Scientist: The target is a GIY-YIG nuclease family protein from Pseudomonadota: MDLRDHAPVAIRPTGPKRAIGRSGIPSERLIPIEIIGEPTAGPKAGVVYVLKSAYGYKVGRTRNVPARMRAFGVHLPIVYTIPFCAWFDDCHEAERRYHNMFATKRINGEWFDLTDSDVEKIRMRA

The starting nanobody, numbered sequentially rather than by an antibody scheme, is: QVKLEESGGGSVQAGGSLRLSCAASGHTYSIYIMGWFRQVPGKEREGVARILTRNGRTWYADSVRDRFTISQDNAKNTVYLQMNSLKLEDTAIYYCTLAEFPPDNPDGIYVVWGQGTQVTVSS

Modelled complex:
Amino acid sequence: MDLRDHAPVAIRPTGPKRAIGRSGIPSERLIPIEIIGEPTAGPKAGVVYVLKSAYGYKVGRTRNVPARMRAFGVHLPIVYTIPFCAWFDDCHEAERRYHNMFATKRINGEWFDLTDSDVEKIRMRA
Amino acid sequence: QVKLEESGGGSVQAGGSLRLSCAASGHTYSIYIMGWFRQVPGKEREGVARILTRNGRTWYADSVRDRFTISQDNAKNTVYLQMNSLKLEDTAIYYCTLAEFPPDNPDGIYVVWGQGTQVTVSS
């Protein structure tokens, strides 16, 4: 049987350029390249995050960035990066607004066929 | 089970053309993306081109934009990659992929890979 009935695991580099204990490396699937804004104390505060892949962009929300990114690292079987997370006072409303704004570009669920210009609108919190 | 049948690879001189084909069967969801990644030995796979089969929207890597064209024949569940103006750096193993998006899991994506097709560009 050919093992191609599931995606091969995307391999992060394991060479000397990644010292043990270092963080902030853009190629990691756990750390956003950029964090925009600051958390607030409100009960609806959280981020809208963007995952970038060859299959499109995922636009989602979370109140716990490390836990959510770790879950993707374990469960999402594709190569991706995390261009940014952006803080909002109401991340549910923010996510809903962007999902509506880009509804015509939706692939399925929270995955969208966005351009770089579209992604920049989210980054600017427009 | 999803199956991908790849064809069309081979050797060609720089400036030449090749056409890859990938026929899909066994997929269960109506929303899926087909396309190609390529891999040079010792390097990570990179996306080359993809098409969202429902509406025909395409994406291309910058390195192949305007030289490669992805298209589909939905009656045959087949996608094609027309590769024109081939360069030495296009030499790689090209893998057809099919990515399905389950409607009941908004985070989910399931990817199947073909066996790979060698493309060799020589001077």
């Amino acid at each position: 049987m050919d093992l191609r009935d599931h995606a091969p695991v995307a391999i992060r580099p394991t060479g000397p350029k990644r010292a043990i204990g270092r963080s902030g490396i853009p190629s990691e699937r756990l750390i956003p390249i950029e964090i925009i804004g600051e958390p607030t104390a409100g009960p609806k505060a959280g981020v809208v995050y963007v995952l970038k892949s060859a299959y499109g962009y995922k636009v989602g929300r979370t109140r716990n960035v490390p836990a959510r990114m770790r879950a993707f690292g374990v469960h999402l079987p594709i190569v991706y990066t995390i261009p940014f997370c952006a803080w909002f006072d109401d991340c549910h409303e923010a996510e809903r607004r962007y999902h509506n704004m880009f509804a015509t570009k939706r692939i399925n669920g929270e995955w969208f066929d966005l351009t770089d210009s579209d992604v920049e609108k989210i980054r600017m919190r427009a | 089970q999803v199956k991908l049948e790849e064809s069309g690879g081979g050797s060609v001189q720089a400036g030449g053309s090749l056409r890859l084909s990938c026929a899909a069967s066994g997929h269960t969801y109506s929303i899926y993306i087909m396309g190609w990644f390529r891999q040079v030995p010792g390097k990570e796979r990179e996306g080359v081109a993809r098409i969202l089969t429902r509406n025909g929207r395409t994406w291309y890597a910058d390195s192949v934009r305007d030289r490669f064209t992805i298209s589909q024949d939905n009656a045959k569940n087949t996608v094609y990659l027309q590769m024109n103006s081939l360069k030495l750096e296009d030499t790689a193993i090209y893998y057809c992929t099919l990515a399905e998006f389950p409607p009941d899991n908004p985070d989910g994506i399931y990817v199947v890979w073909g066996q790979g097709t060698q493309v060799t560009v020589s001077s």

Colleague: All structures and outcomes here are computed predictions, with no experimental check.

Scientist: What happens with the binder swap Arg54 to Trp, in CDR2?

Colleague: It scores about level with the starting design, which stays the baseline. Arginine hydrogen-bonds to the backbone of target Arg106 and Ile107, whereas tryptophan rests against Ile107. The binder shifts, and its Ile33 and Leu52 lose their packing on Ile107, so gains and losses may cancel.

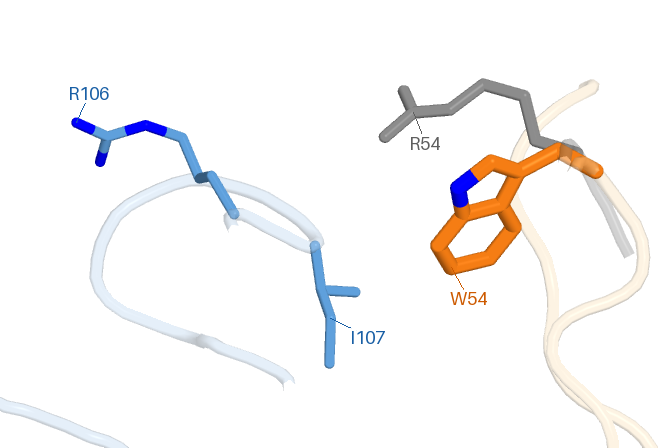
Arg54 to Trp near target Arg106 and Ile107, with the old side chain gray, the new one orange and target residues blue. Dashes in these pictures mark polar contacts in a single prediction; the description keeps to bonds found in a majority of the models.

Scientist: And Ile31 to Arg, in CDR1?

Colleague: That scores below the baseline. Isoleucine lies against target Ile107 and Asn108, but with arginine the binder cannot be placed reliably. A long, charged side chain probably suits this partly nonpolar spot poorly.

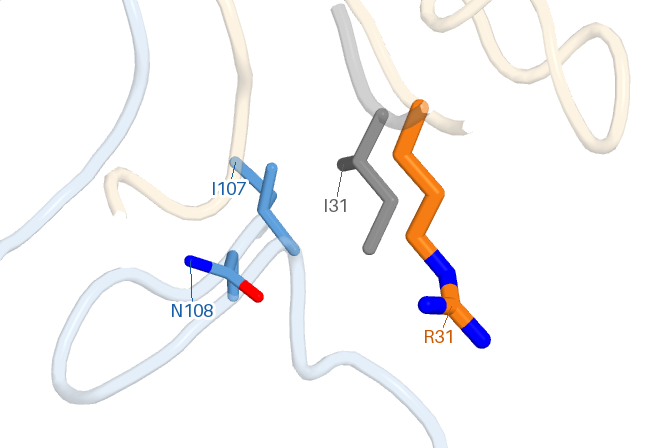
Ile31 to Arg, overlaid on the earlier pose, with target Ile107 and Asn108.

Scientist: What about Thr53 to Ser in CDR2, together with Asp107 to Trp in CDR3?

Colleague: The pair scores above the baseline, and both swaps carry forward. Binder position 53 has no consistent contact either way. The aspartate forms salt bridges with target Lys58 and Arg68, but also sits near the negative Glu110. Tryptophan instead packs against His75 on a target helix, while binder Gly108 takes over a backbone hydrogen bond to target Trp111. Aromatic packing and relief from repulsion may help, though neither swap is tested alone.

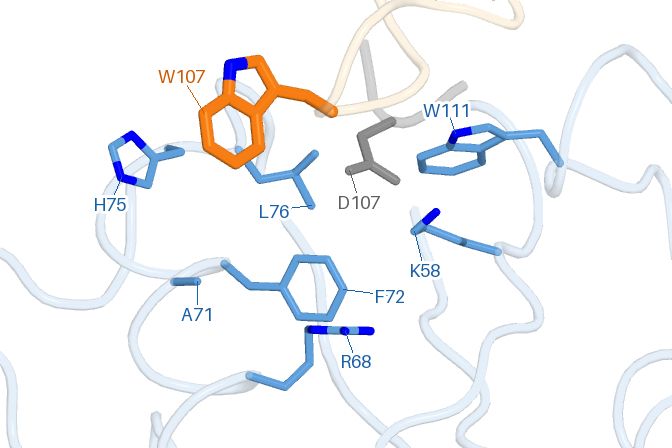
Asp107 to Trp, with target residues including Lys58, Arg68, His75 and Trp111.

Scientist: How does Ala99 to Leu, in CDR3, fare?

Colleague: It falls below the baseline. Alanine sits against target Tyr55, and the leucine variant has no dependable docking arrangement. Both are nonpolar, so I suspect there is too little room for the larger one.

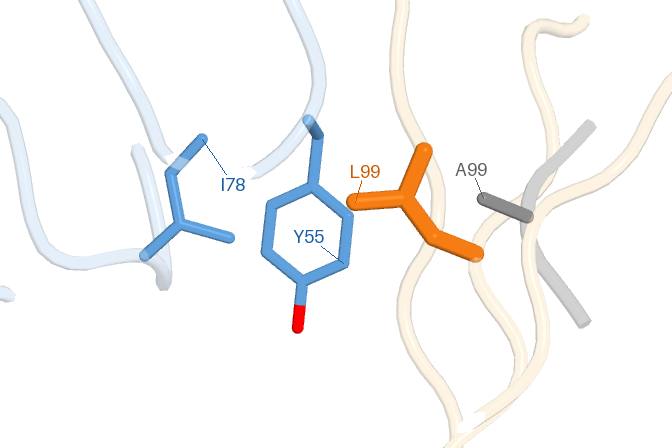
Ala99 to Leu beside target Tyr55 and Ile78.

Scientist: Suppose we combine Ile33 to Met in CDR1 with Gly108 to Arg in CDR3?

Colleague: The variant scores about the same, so neither is kept. Methionine packs against target Tyr55, which isoleucine only grazes. Arginine just brushes target His75, and the backbone bond to target Trp111 passes from binder Gly108 to Pro106. Binder Ile109 also slips off target Tyr55 and Ile78, perhaps offsetting the new packing.

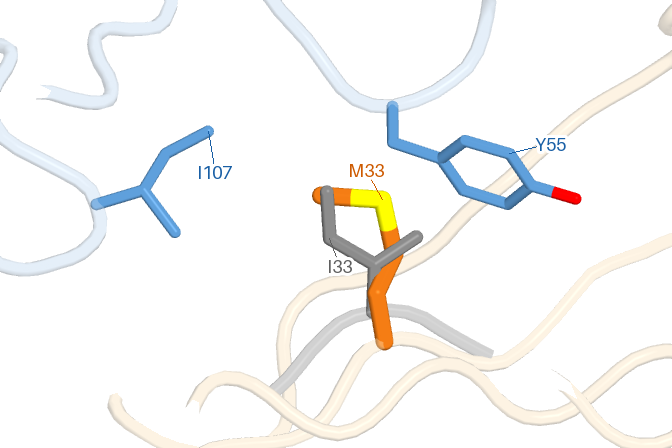
Ile33 to Met with target Tyr55 and Ile107.

Scientist: What does Leu52 to Asn do in CDR2?

Colleague: It scores above the baseline and is kept. Leucine makes only glancing contact with target Ile107, and after a shift in pose, asparagine lightly touches both Ile107 and Asp113. A polar amide may be more at home beside that acidic target residue, but such faint contacts don't really explain the gain.

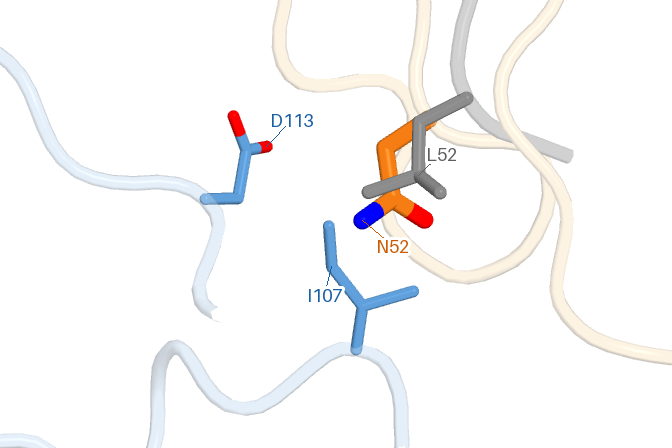
Leu52 to Asn near target Ile107 and Asp113.

Scientist: And Phe101 to Met with Ile109 to Met, both in CDR3?

Colleague: Together they score far below the baseline. Binder Phe101 packs against target Tyr55, Ile107 and Trp111, and binder Ile109 against target Tyr55, Ile78 and Trp111. With two methionines, no convincing complex emerges. Flexible chains may be poor substitutes for a flat ring and a branched shape, although we can't apportion the loss between them.

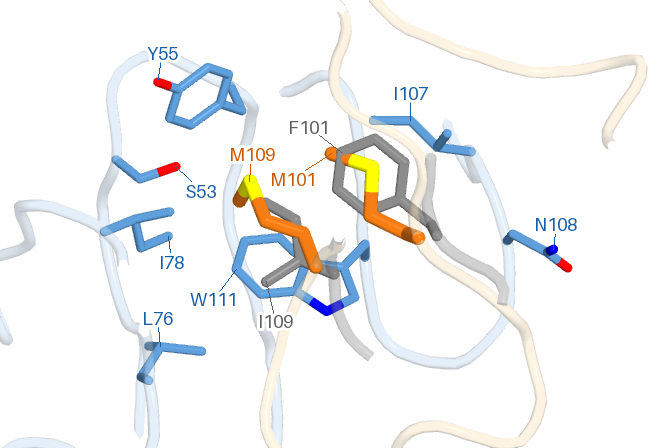
Phe101 to Met and Ile109 to Met, overlaid on the earlier pose, with target residues including Tyr55, Ile78, Ile107 and Trp111.

Scientist: Back in CDR2, what about Asn52 to Phe plus Asn55 to Tyr?

Colleague: That combination comes in below the baseline. Both asparagines lightly touch target Asp113. Phenylalanine instead leans on target Ile107, and tyrosine skims Thr104 and Arg106. As the binder moves, its Arg54 loses a hydrogen bond to target Arg106, and its Phe101 leaves target Tyr55. One or both rings may be displacing more useful contacts.

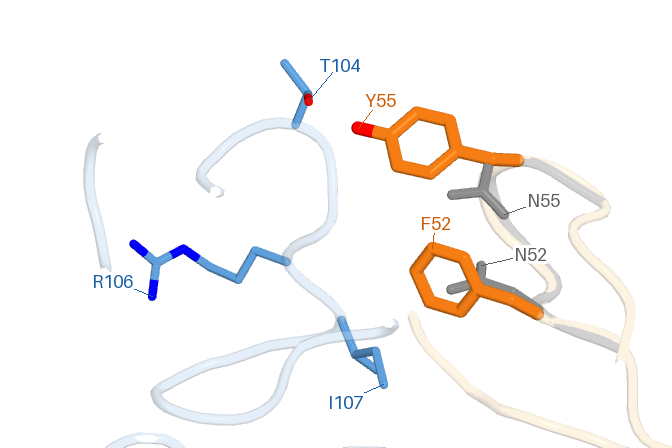
Asn52 to Phe and Asn55 to Tyr, with the old binder overlaid on the new pose near target Thr104, Arg106 and Ile107.

Scientist: What happens with Ile109 to Ser alone, in CDR3?

Colleague: It lands far below the baseline. Isoleucine spans target Tyr55, Ile78 and Trp111, and with serine the binder's placement becomes uncertain. A small hydroxyl side chain presumably cannot cover that hydrophobic patch.

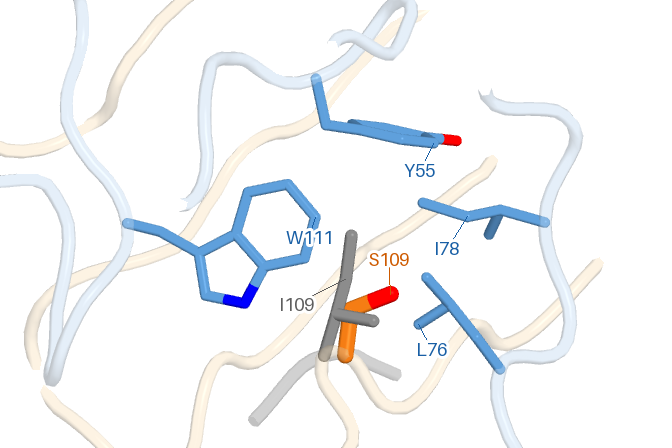
Ile109 to Ser with target Tyr55, Leu76, Ile78 and Trp111.

Scientist: And Gly35 to Val, in CDR1?

Colleague: This variant scores far above the baseline and replaces it. Glycine makes no lasting contact, while valine reaches target Tyr55. In the adjusted pose, binder Ile33 and Thr97 also pack against that tyrosine, and Thr97 hydrogen-bonds to it. Valine seems to fill a gap, completing a pocket around the ring.

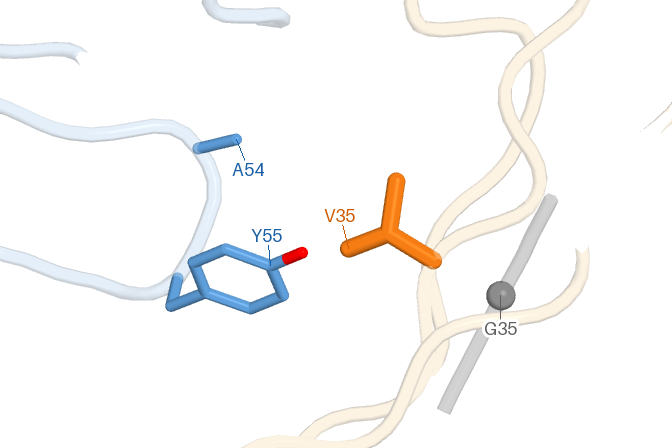
Gly35 to Val, with the old binder overlaid on the new pose near target Ala54 and Tyr55.

Scientist: How about Pro103 to Ala, in CDR3?

Colleague: The score is essentially unchanged, and proline stays. The pose moves, but either residue only brushes target Asn108, suggesting that proline's rigid ring matters little here.

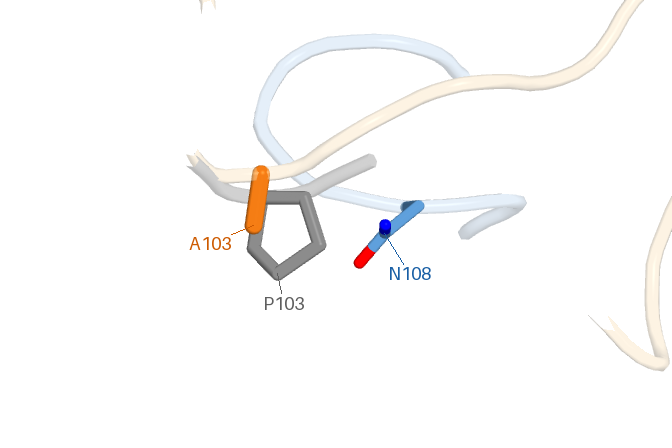
Pro103 to Ala beside target Asn108.

Scientist: What does Ala99 to Tyr do in the same loop?

Colleague: It drops the design far below the baseline. Alanine touches target Tyr55, and tyrosine extends to Pro77 and Ile78 as well. However, binder Phe101 and Ile109 both lose their packing on target Tyr55, and Ile109 also loses target Ile78. As with leucine, extra bulk probably crowds the site, even though the new residue itself touches more.

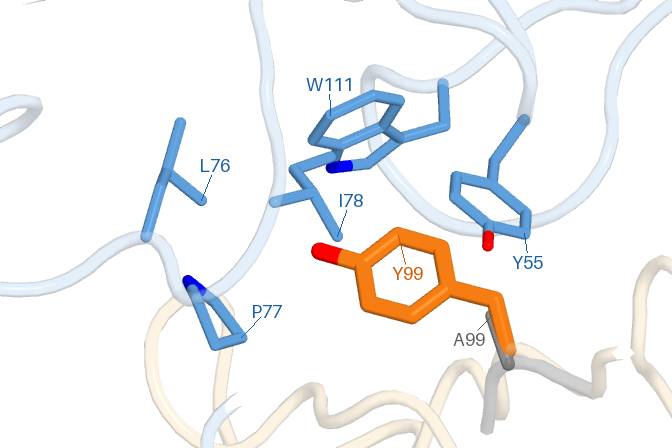
Ala99 to Tyr, with the old binder overlaid on the new pose near target Tyr55, Pro77 and Ile78.

Scientist: What if Ile31 to Thr, in CDR1, accompanies Pro103 to Ala?

Colleague: They roughly tie with the baseline, and neither carries forward. Threonine lies against target Ile107 as isoleucine does, plausibly because both branch close to the backbone. Alanine keeps proline's slight contact with target Asn108.

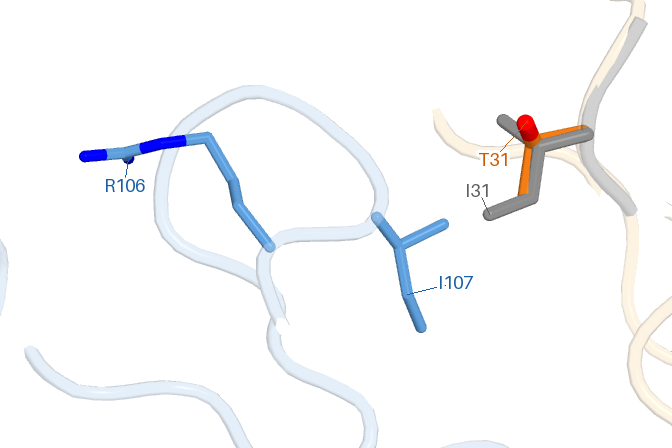
Ile31 to Thr with target Arg106 and Ile107.

Scientist: And Arg54 to Ala, in CDR2, paired with Pro103 to Ala?

Colleague: Again the score is about even, so the baseline stands. Binder Ala54 gives up the hydrogen bond to the backbone of target Arg106 and finds no stable replacement, while Ala103 still grazes target Asn108. Together with the earlier tryptophan swap at 54, this suggests the bond is dispensable.

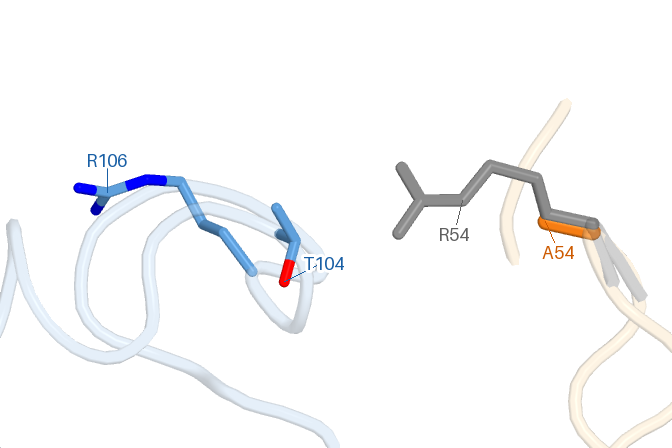
Arg54 to Ala near target Thr104 and Arg106.

Scientist: How does Ile31 to Thr do by itself?

Colleague: It scores on a par with the baseline and isn't adopted. Here the binder shifts, and packing on target Ile107 fades to a light touch. Close packing at this position appears optional, so arginine's earlier penalty more likely reflects its length or charge.

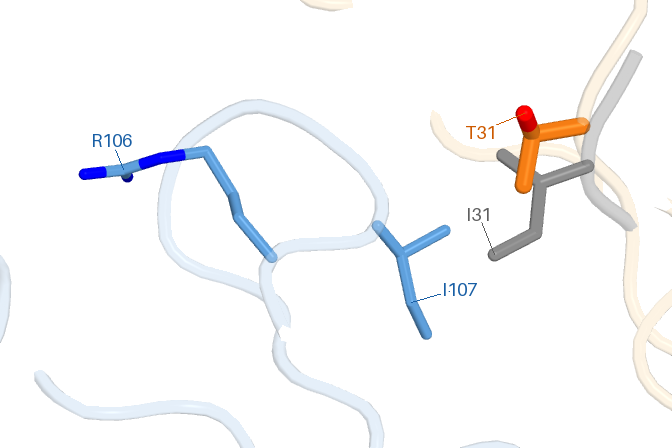
Ile31 to Thr beside target Arg106 and Ile107.

Scientist: What about Tyr110 to Arg, in CDR3?

Colleague: There is no clear change in score, and tyrosine remains. Neither side chain consistently meets the target, which may be why the added charge is tolerated.

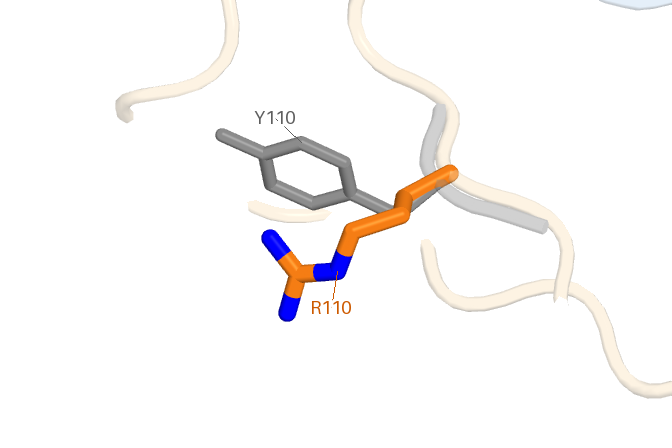
Tyr110 to Arg, with no target residue close enough to draw.

Scientist: Which design is best overall?

Colleague: The one carrying Gly35 to Val, Leu52 to Asn, Thr53 to Ser and Asp107 to Trp. It scores far above the start, with moderate confidence in its predicted interface. Its sequence is: QVKLEESGGGSVQAGGSLRLSCAASGHTYSIYIMVWFRQVPGKEREGVARINSRNGRTWYADSVRDRFTISQDNAKNTVYLQMNSLKLEDTAIYYCTLAEFPPDNPWGIYVVWGQGTQVTVSS

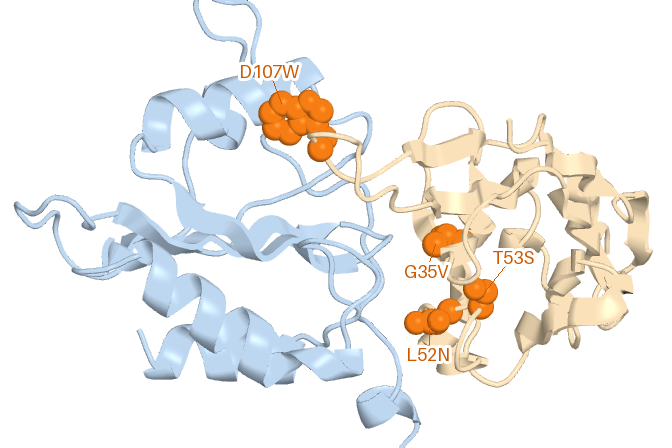
The whole final complex, with the target pale blue, the binder pale orange and side chains that differ from the start as orange spheres.

Scientist: So what does this target want from a binder?

Colleague: The predictions chiefly favor a snug, mostly nonpolar pocket around target Tyr55. On the binder, that means a compact branched valine at 35, a small alanine at 99 and a hydrophobic isoleucine at 109, supported by Ile33, Phe37, Thr97 and Val111. The ring of binder Phe101 links this pocket to target Ile107 and Trp111, and binder Trp107 covers target Ala71, Phe72 and His75, though the case for both aromatics rests on paired swaps.

Near target Asp113, the predictions favor polar partners: in the final design, binder Asn52 hydrogen-bonds to it, while Arg50 and Arg57 form salt bridges. Binder positions 54, 103 and 110 tolerate the replacements tried. The changes to avoid are added bulk at 99, serine at 109, arginine at 31, paired methionines at 101 and 109, and paired aromatics at 52 and 55.